# An antibody Fv against an archaeal winged helix-turn-helix protein

A tyrosine stood at the heart of the site, on a helix that carried two histidines to one side of it and two glutamates and an asparagine to the other. The target was a winged helix-turn-helix domain-containing protein from Candidatus Bathyarchaeota, possibly just one domain of it. The structures, and every verdict on whether binding rose, fell or held, came from computation rather than measurement.

Target sequence: MSITYTLMHMSVEEYAKEKLWPILVETVHAIVMYPHHKAYTREVILNEKPDITPAELAMRLKITLGEALVIMHELTEEKRVES

Starting antibody Fv: VH: QVQLVQSGAEVKKPGSSVKVSCKTSGGEFDFYLINWVRQAPGQGPEWMGRVLFFYDIINYAQKFQGRITITADKSTSTAYMELSSLTSEDTAIYYCARRDLSEKRKSKEYWGQGTLVTVSS VL: QSVLTQPPSASGTPGQRVTISCSGSSSNIGRSGVNWYQHLPGTAPKLLMSSNNRRPSGVPARFSGSKSGTSASLAISGLRSEDEADYYCASADSSGTGWVFGGGTKLTVL

Folding the sequences together gives this model.
């Protein structure tokens, strides 16, 4: 049974209890400005403060913690693949 | 093509203020950062502050806190830097620099032509 | 006095490799990335290197950068007469949003 089928048949309470990382990623990627926020983080913020936390990133860009988490996770994975 | 055009040279007396403009053009809607940097004769460059243009997120160098104001006018695509309480040590060429931020390609940085500000009595 | 220390001059002959050093502290280079700028006489500065070793679009591959501890280095291989310019290093300060610069290195191509 596919992940898509399972998610379609879950109640709101079941969604809230599940590990929802893929849904968060999908939601973040739908944000119009997400690509620009990620580029700013990669090119400017991480150059200035490599140890920035997701909470600090969220505050600097005035974005949600969820978007900051996805951005930071993806950029960490990009760096790992590049090395 | 991105262009940055700064206002013309100015001669100022000590204690006065100067407001330098930086009009950018090229492209329709972009997410970009405007940095302000100055360079006095015989000195290295000095970062003064910046604005994240679309978001009006502004940061100042601590040295200039209290006498610098950076603003952005989205309707004219123009950033401004105002420096008050001028002394002869503020004589420098003032630059704006735009950094375009796009996931599609490496970022690019574009500089204005510079604005000479001379402070003398 | 510049916060970052660079040699005031450097020189080389066409085809040589030249290295320009930049020395800082734990409050800047030791914790933050390093940018390099090229400043040709009569023009605006140009971002040459970002985040220690990332070349912006349009910068030749013969320019490279590195960082170790509180020091950074810009290397130019295959030196050309058009590389004669002033070179500045820069790094973020302890605030994480402010920037400090070196005093510059005048590169002469003999």
């Amino acid at each position: 049974m596919s992940i898509t089928y399972t998610l379609m048949h879950m109640s709101v309470e079941e969604y809230a209890k599940e590990k929802l990382w893929p849904i968060l990623v999908e939601t973040v990627h739908a944000i119009v400005m997400y690509p620009h926020h990620k580029a700013y983080t990669r090119e400017v913020i991480l150059n200035e403060k490599p140890d920035i936390t997701p909470a600090e990133l969220a505050m600097r860009l005035k974005i949600t913690l969820g978007e900051a988490l996805v951005i930071m996770h993806e950029l960490t994975e990009e760096k790992r693949v590049e090395s | 093509q991105v262009q940055l055009v700064q206002s013309g040279a100015e001669v100022k007396k000590p204690g006065s203020s100067v407001k330098v403009s930086c009009k950018t053009s090229g492209g329709e809607f972009d997410f970009y950062l405007i940095n302000w940097v100055r360079q006095a004769p015989g000195q290295g460059p000095e970062w003064m502050g910046r604005v994240l243009f679309f978001y009006d997120i502004i940061n100042y160098a601590q040295k200039f806190q209290g006498r610098i104001t950076i603003t952005a006018d989205k309707s004219t695509s123009t950033a401004y830097m105002e420096l008050s309480s001028l002394t002869s040590e503020d004589t420098a060429i003032y630059y704006c620099a735009r950094r375009d931020l796009s996931e599609k390609r490496k970022s690019k940085e574009y500089w204005g032509q510079g604005t000479l500000v001379t402070v003398s009595s | 006095q510049s916060v970052l220390t660079q040699p005031p001059s450097a020189s080389g002959t066409p085809g040589q490799r030249v290295t320009i050093s930049c020395s800082g502290s734990s409050s800047n280079i030791g914790r933050s990335g390093v940018n390099w700028y090229q400043h040709l006489p009569g023009t605006a500065p140009k971002l040459l290197m970002s985040s220690n070793n990332r070349r912006p679009s349009g910068v030749p591959a013969r320019f490279s950068g590195s960082k170790s501890g509180t020091s950074a280095s810009l290397a130019i291989s295959g030196l050309r007469s058009e590389d004669e310019a002033d070179y500045y290093c820069a790094s973020a300060d302890s605030s994480g949003t402010g920037w400090v610069f070196g005093g510059g290195t005048k590169l002469t191509v003999l």

Numbering runs sequentially along each chain. Antibody residues carry VH or VL, and all others, such as the central Y40, belong to the target. Each design was built on and compared with the incumbent, the best design up to that point.

## The light chain at N47 and E48

The first design combined VL G33E and VL S50R. VL G33, in CDR-L1, had a backbone-to-backbone hydrogen bond with N47, while the framework residue VL S50 only grazed E43 and N47. Judged against the incumbent, the pair conferred diminished predicted binding. VL E33 kept the bond and packed on N47, and VL R50 formed a salt bridge with E43, but VH I57 lost L61 and K62. The bulkier side chains may have shifted the Fv, trading packing for charge pairing.

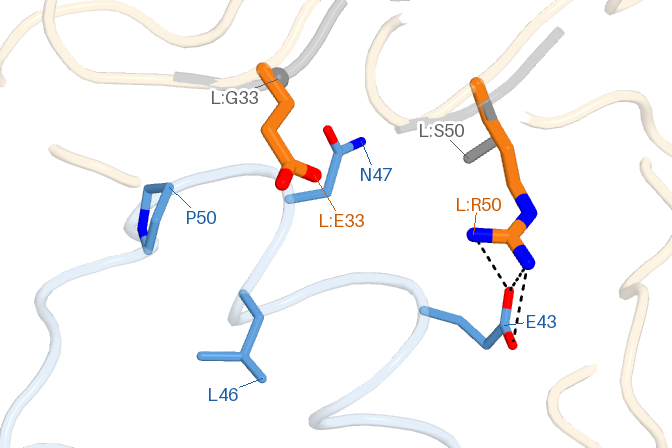
VL G33E and VL S50R near E43, L46, N47 and P50, with old side chains gray, new ones orange and target residues blue. These views use one predicted model apiece and draw its polar contacts as dashes; the description keeps to bonds found in a majority of the models.

VL W99Y altered a CDR-L3 tryptophan that packed on E48 and hydrogen-bonded to it. In predicted binding, this was a regression from the incumbent. The tyrosine made both kinds of contact, so the cause was not evident, though the larger indole may have covered the glutamate better.

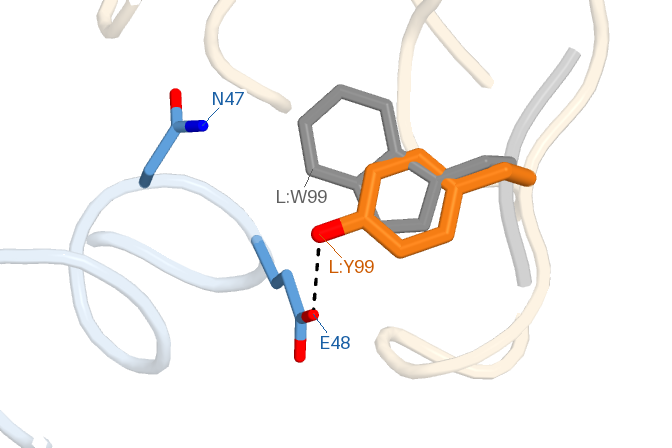
VL W99Y beside N47 and E48.

## The heavy chain along the central helix

VH F31L was paired with VL G33E. VH F31, in CDR-H1, lay against M33, H36, H37 and Y40, and VL G33 held the N47 backbone. The changes made the Fv bind far worse in the prediction, and no reliable pose emerged. Leucine lacks a flat face to lay against histidine rings, a plausible cost, but the glutamate may have contributed too.

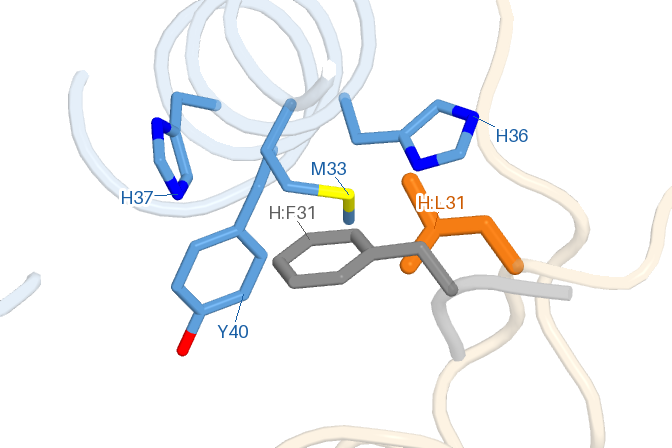
VH F31L among M33, H36, H37 and Y40.

VH F31S changed the same phenylalanine, while VL R54K replaced a CDR-L2 arginine salt-bridged to E43. Together they appeared to impair modelled binding severely. Again the Fv could not be placed with confidence. Lysine preserved the charge whereas serine removed the whole ring, which cast suspicion on VH F31S without isolating it.

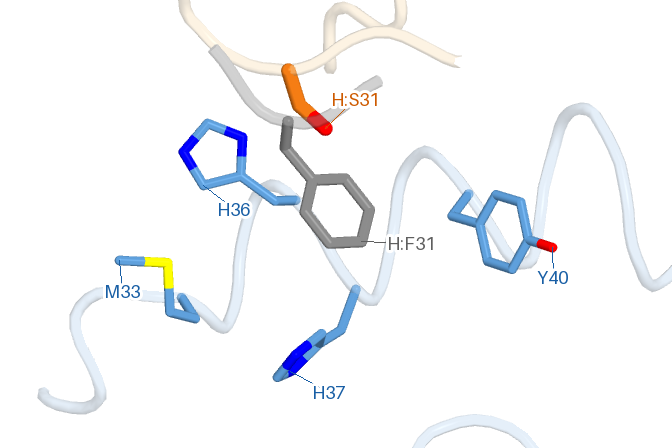
VH F31S facing M33, H36, H37 and Y40.

In CDR-H3, VH L101M came with VH S102R. The leucine packed on Y40 and bonded to H36 through its backbone, and the serine brushed H36 and A39. Given these changes, predicted binding stayed about level. VH M101 packed on H36 and Y40, and VH R102 took over the backbone bond. VH F31 lost three of its partners as VH F54 gained M33 and H37, so gains and losses may have cancelled.

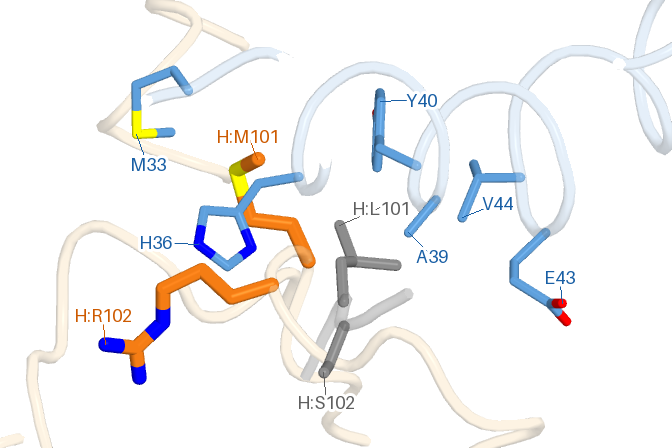
VH L101M and VH S102R near M33, H36, A39, Y40, E43 and V44.

VH R99E and VH S102D put two acids into CDR-H3, replacing an arginine salt-bridged to E43 and the serine that skimmed H36 and A39. The result was a worse predicted binder. VH D102 packed on H36, but VH E99 set a negative charge close to E43, and repulsion was the likeliest cost.

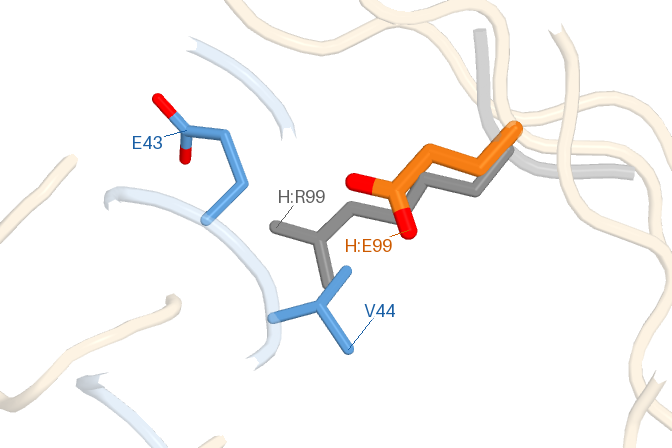
VH R99E beside E43 and V44.

## The flanks of Y40 and E48

VH Y55L changed a CDR-H2 tyrosine that packed on H37 and hydrogen-bonded to it. Compared with the incumbent, it conferred improved predicted binding and was carried forward. The leucine packed on Y40 and L61 instead. VH I57 also reached Y40 and VH F54 met H36, while VH F31 and VH L33 left Y40. A compact, nonpolar side chain probably fitted between Y40 and L61 well enough to outweigh the lost hydrogen bond.

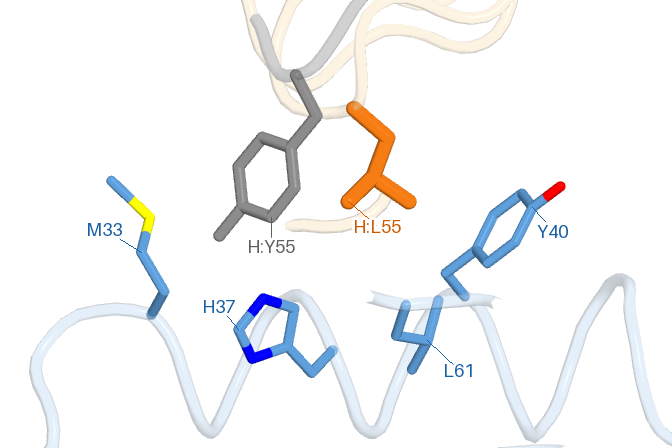
VH Y55L with M33, H37, Y40 and L61.

VH L33A was joined by VL S32R. The CDR-H1 leucine by now barely reached V44, and the CDR-L1 serine hydrogen-bonded to the E48 backbone. The computed outcome was a step back from the incumbent. VH A33 only grazed Y40, and VL R32 kept the bond but brought its charge near K49. VH L55 also lost Y40 and L61, so either repulsion or loosened packing could have been responsible.

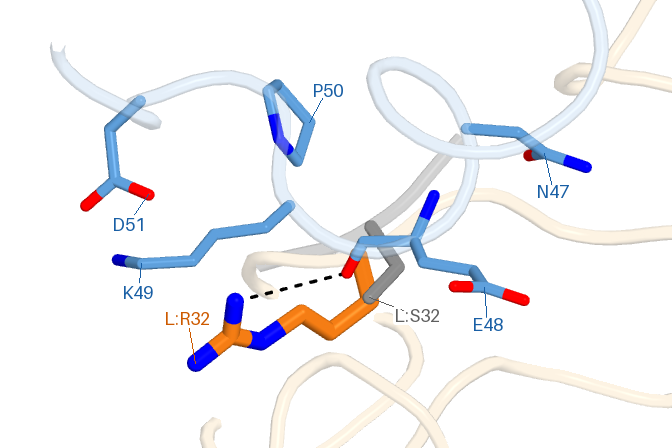
VL S32R near N47, E48, K49, P50 and D51.

## Around R42 and E43

VH R99L and VH K104S removed two positive charges from CDR-H3. The arginine formed a salt bridge with E43, and the lysine had a backbone hydrogen bond to R42. The changes made the Fv bind better in the prediction, and both entered the incumbent. VH L99 packed on E43, VH S104 kept the backbone bond, and VL S32 gained packing on E48. Salt bridges pay a price in shed water, so nonpolar packing may have served as well here. Removing a lysine near R42 may also have helped, and neither change could be credited alone.

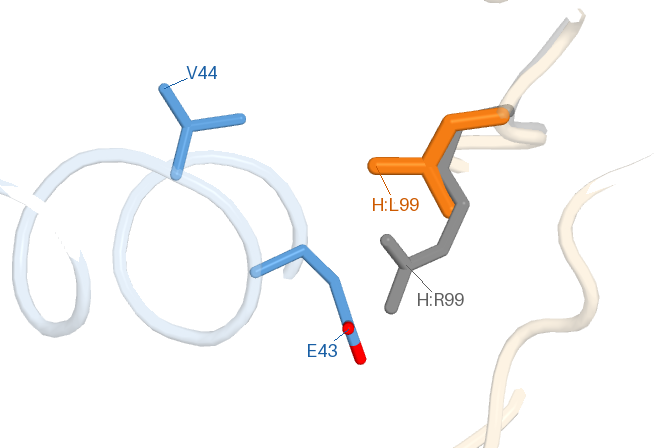
VH R99L beside E43 and V44.

VH S104P and VL S32N replaced two serines, the first bonded through its backbone to R42, the second packed on E48 and bonded to its backbone. The pair appeared to impair computed binding greatly. VH P104 retained its bond, while VL N32 kept only the packing. The missing bond and a stiffer CDR-H3 were possible causes, although the contacts hardly explained so large a fall.

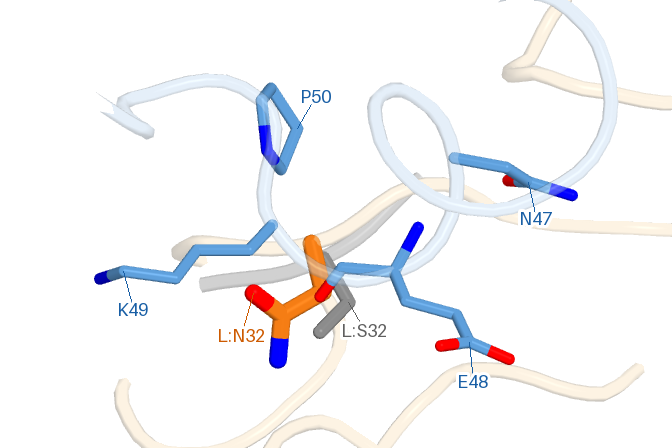
VL S32N near N47, E48, K49 and P50.

VH L99H and VH S107R concerned two CDR-H3 residues at E43, the leucine packed against it and the serine scarcely in contact. With these changes, predicted binding dropped steeply. Neither new side chain did more than brush the target, and VH F31 lost M33, VH F54 lost H37 and VH L55 lost Y40. The new residues probably fitted poorly and unsettled the heavy chain's packing.

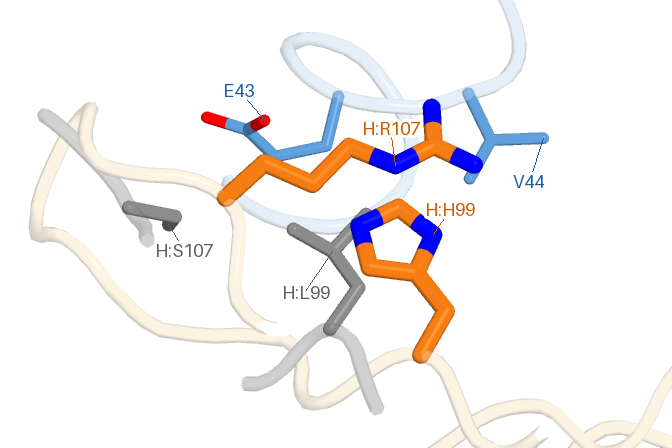
VH L99H and VH S107R near E43 and V44.

VH S104G accompanied VL R54S. The serine held its backbone bond to R42, and the arginine salt-bridged E43 while packing on R42 despite their like charges. This gave a worse predicted binder. VH G104 barely met R42, and VL S54 made no lasting contact. VH R105 took over the bond to R42 and VH K106 paired with E82, but these gains apparently failed to cover the losses.

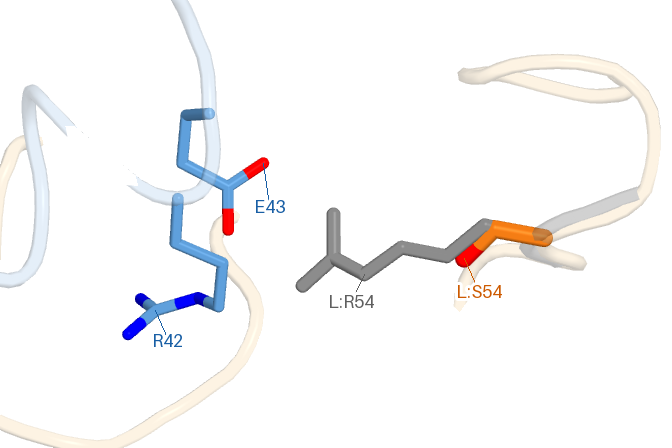
VL R54S opposite R42 and E43.

## The ends of the site and CDR-L2

VH F31T and VL W99S changed an aromatic residue at each end of the site. The phenylalanine packed on M33 and H36, and the tryptophan packed on N47 and E48 and hydrogen-bonded to the latter. Against the incumbent, they conferred greatly diminished predicted binding. No dependable pose was found, plausibly because small polar side chains could not replace the surface buried by the rings.

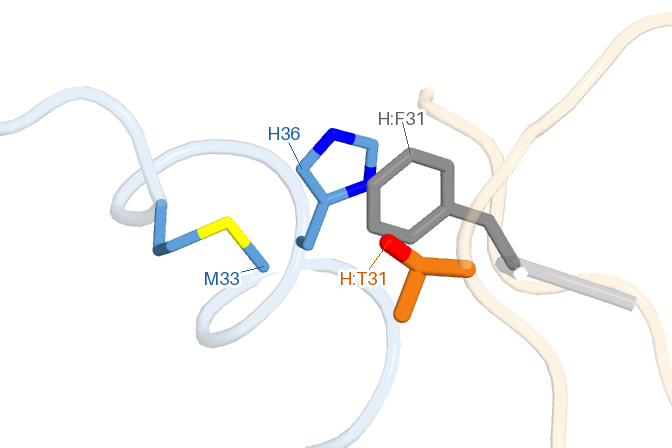
VH F31T beside M33 and H36.

VL P56A was combined with VL A92W. The CDR-L2 proline had no steady contact with the target, and the CDR-L3 alanine packed on E48. Predicted binding improved on the incumbent, and both changes were kept. VL A56 stayed clear of the target, while VL W92 packed on E48. A broader cover over the glutamate was the likelier reason, though an indirect effect of removing the proline could not be excluded.

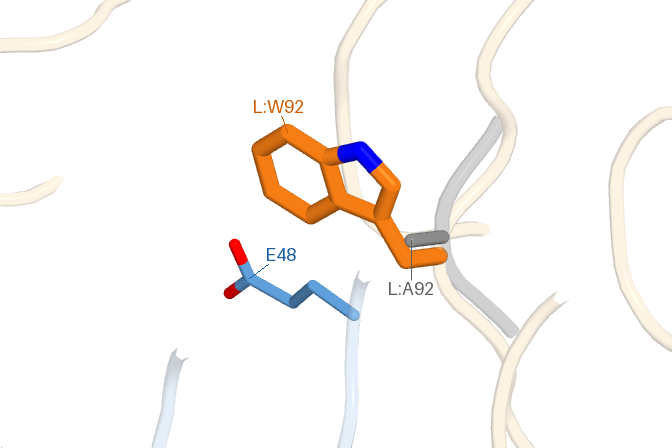
VL A92W beside E48.

VL R31P and VL R54W replaced two arginines. The first, in CDR-L1, grazed E48 and P50, and the second packed on R42 and salt-bridged E43. The changes made the Fv bind far worse in the model. VL W54 still packed on R42 but offered E43 no charge, VL P31 only brushed P50, and VL S32 lost its packing on E48. The missing salt bridge probably mattered, and proline may have distorted CDR-L1.

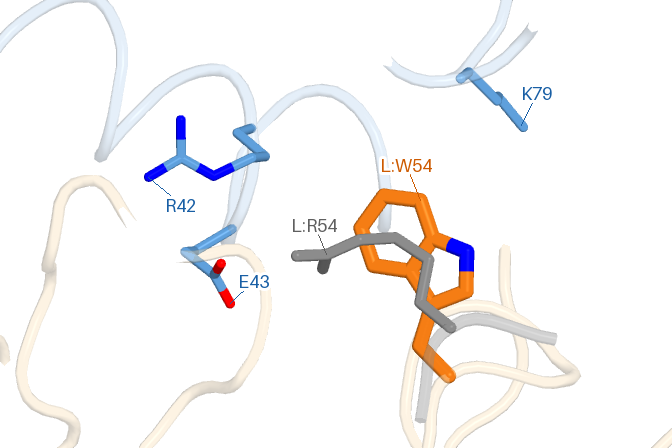
VL R54W near R42, E43 and K79.

## What the target asked of a binder

The best design carried VH Y55L, VH R99L, VH K104S, VL P56A and VL A92W. It had a confidently modelled interface and was predicted to bind far better than the starting Fv.

Its sequence: VH: QVQLVQSGAEVKKPGSSVKVSCKTSGGEFDFYLINWVRQAPGQGPEWMGRVLFFLDIINYAQKFQGRITITADKSTSTAYMELSSLTSEDTAIYYCARLDLSESRKSKEYWGQGTLVTVSS VL: QSVLTQPPSASGTPGQRVTISCSGSSSNIGRSGVNWYQHLPGTAPKLLMSSNNRRASGVPARFSGSKSGTSASLAISGLRSEDEADYYCASWDSSGTGWVFGGGTKLTVL

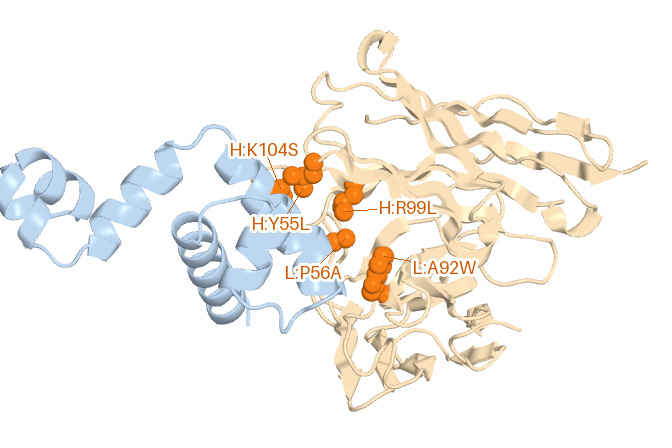
The whole final complex, with the target pale blue, the binder pale orange and side chains that differ from the start as orange spheres.

The predictions favored a nonpolar cover over the central helix, with aromatic VH F31 and VH F54 on the patch formed by M33, H36 and H37, and aliphatic VH L52, VH L55, VH I57 and VH L101 around Y40. Leucine at VH 55 was the only gain traced to a single change. At E43, they favored packing from VH L99 and a salt bridge from VL R54, with serine at VH 104 bonding to R42 through its backbone. At N47 and E48, they favored small VL S32 and VL G33 for backbone hydrogen bonds, and tryptophans at VL 92 and VL 99 around a glutamate also paired with VH R50.

The predictions argued against shrinking VH F31 or VL W99, replacing VL R54, enlarging VL S32 or VL G33, and placing like charges beside E43 or K49. Most of these cautions came from paired changes, so they were less certain for any one position.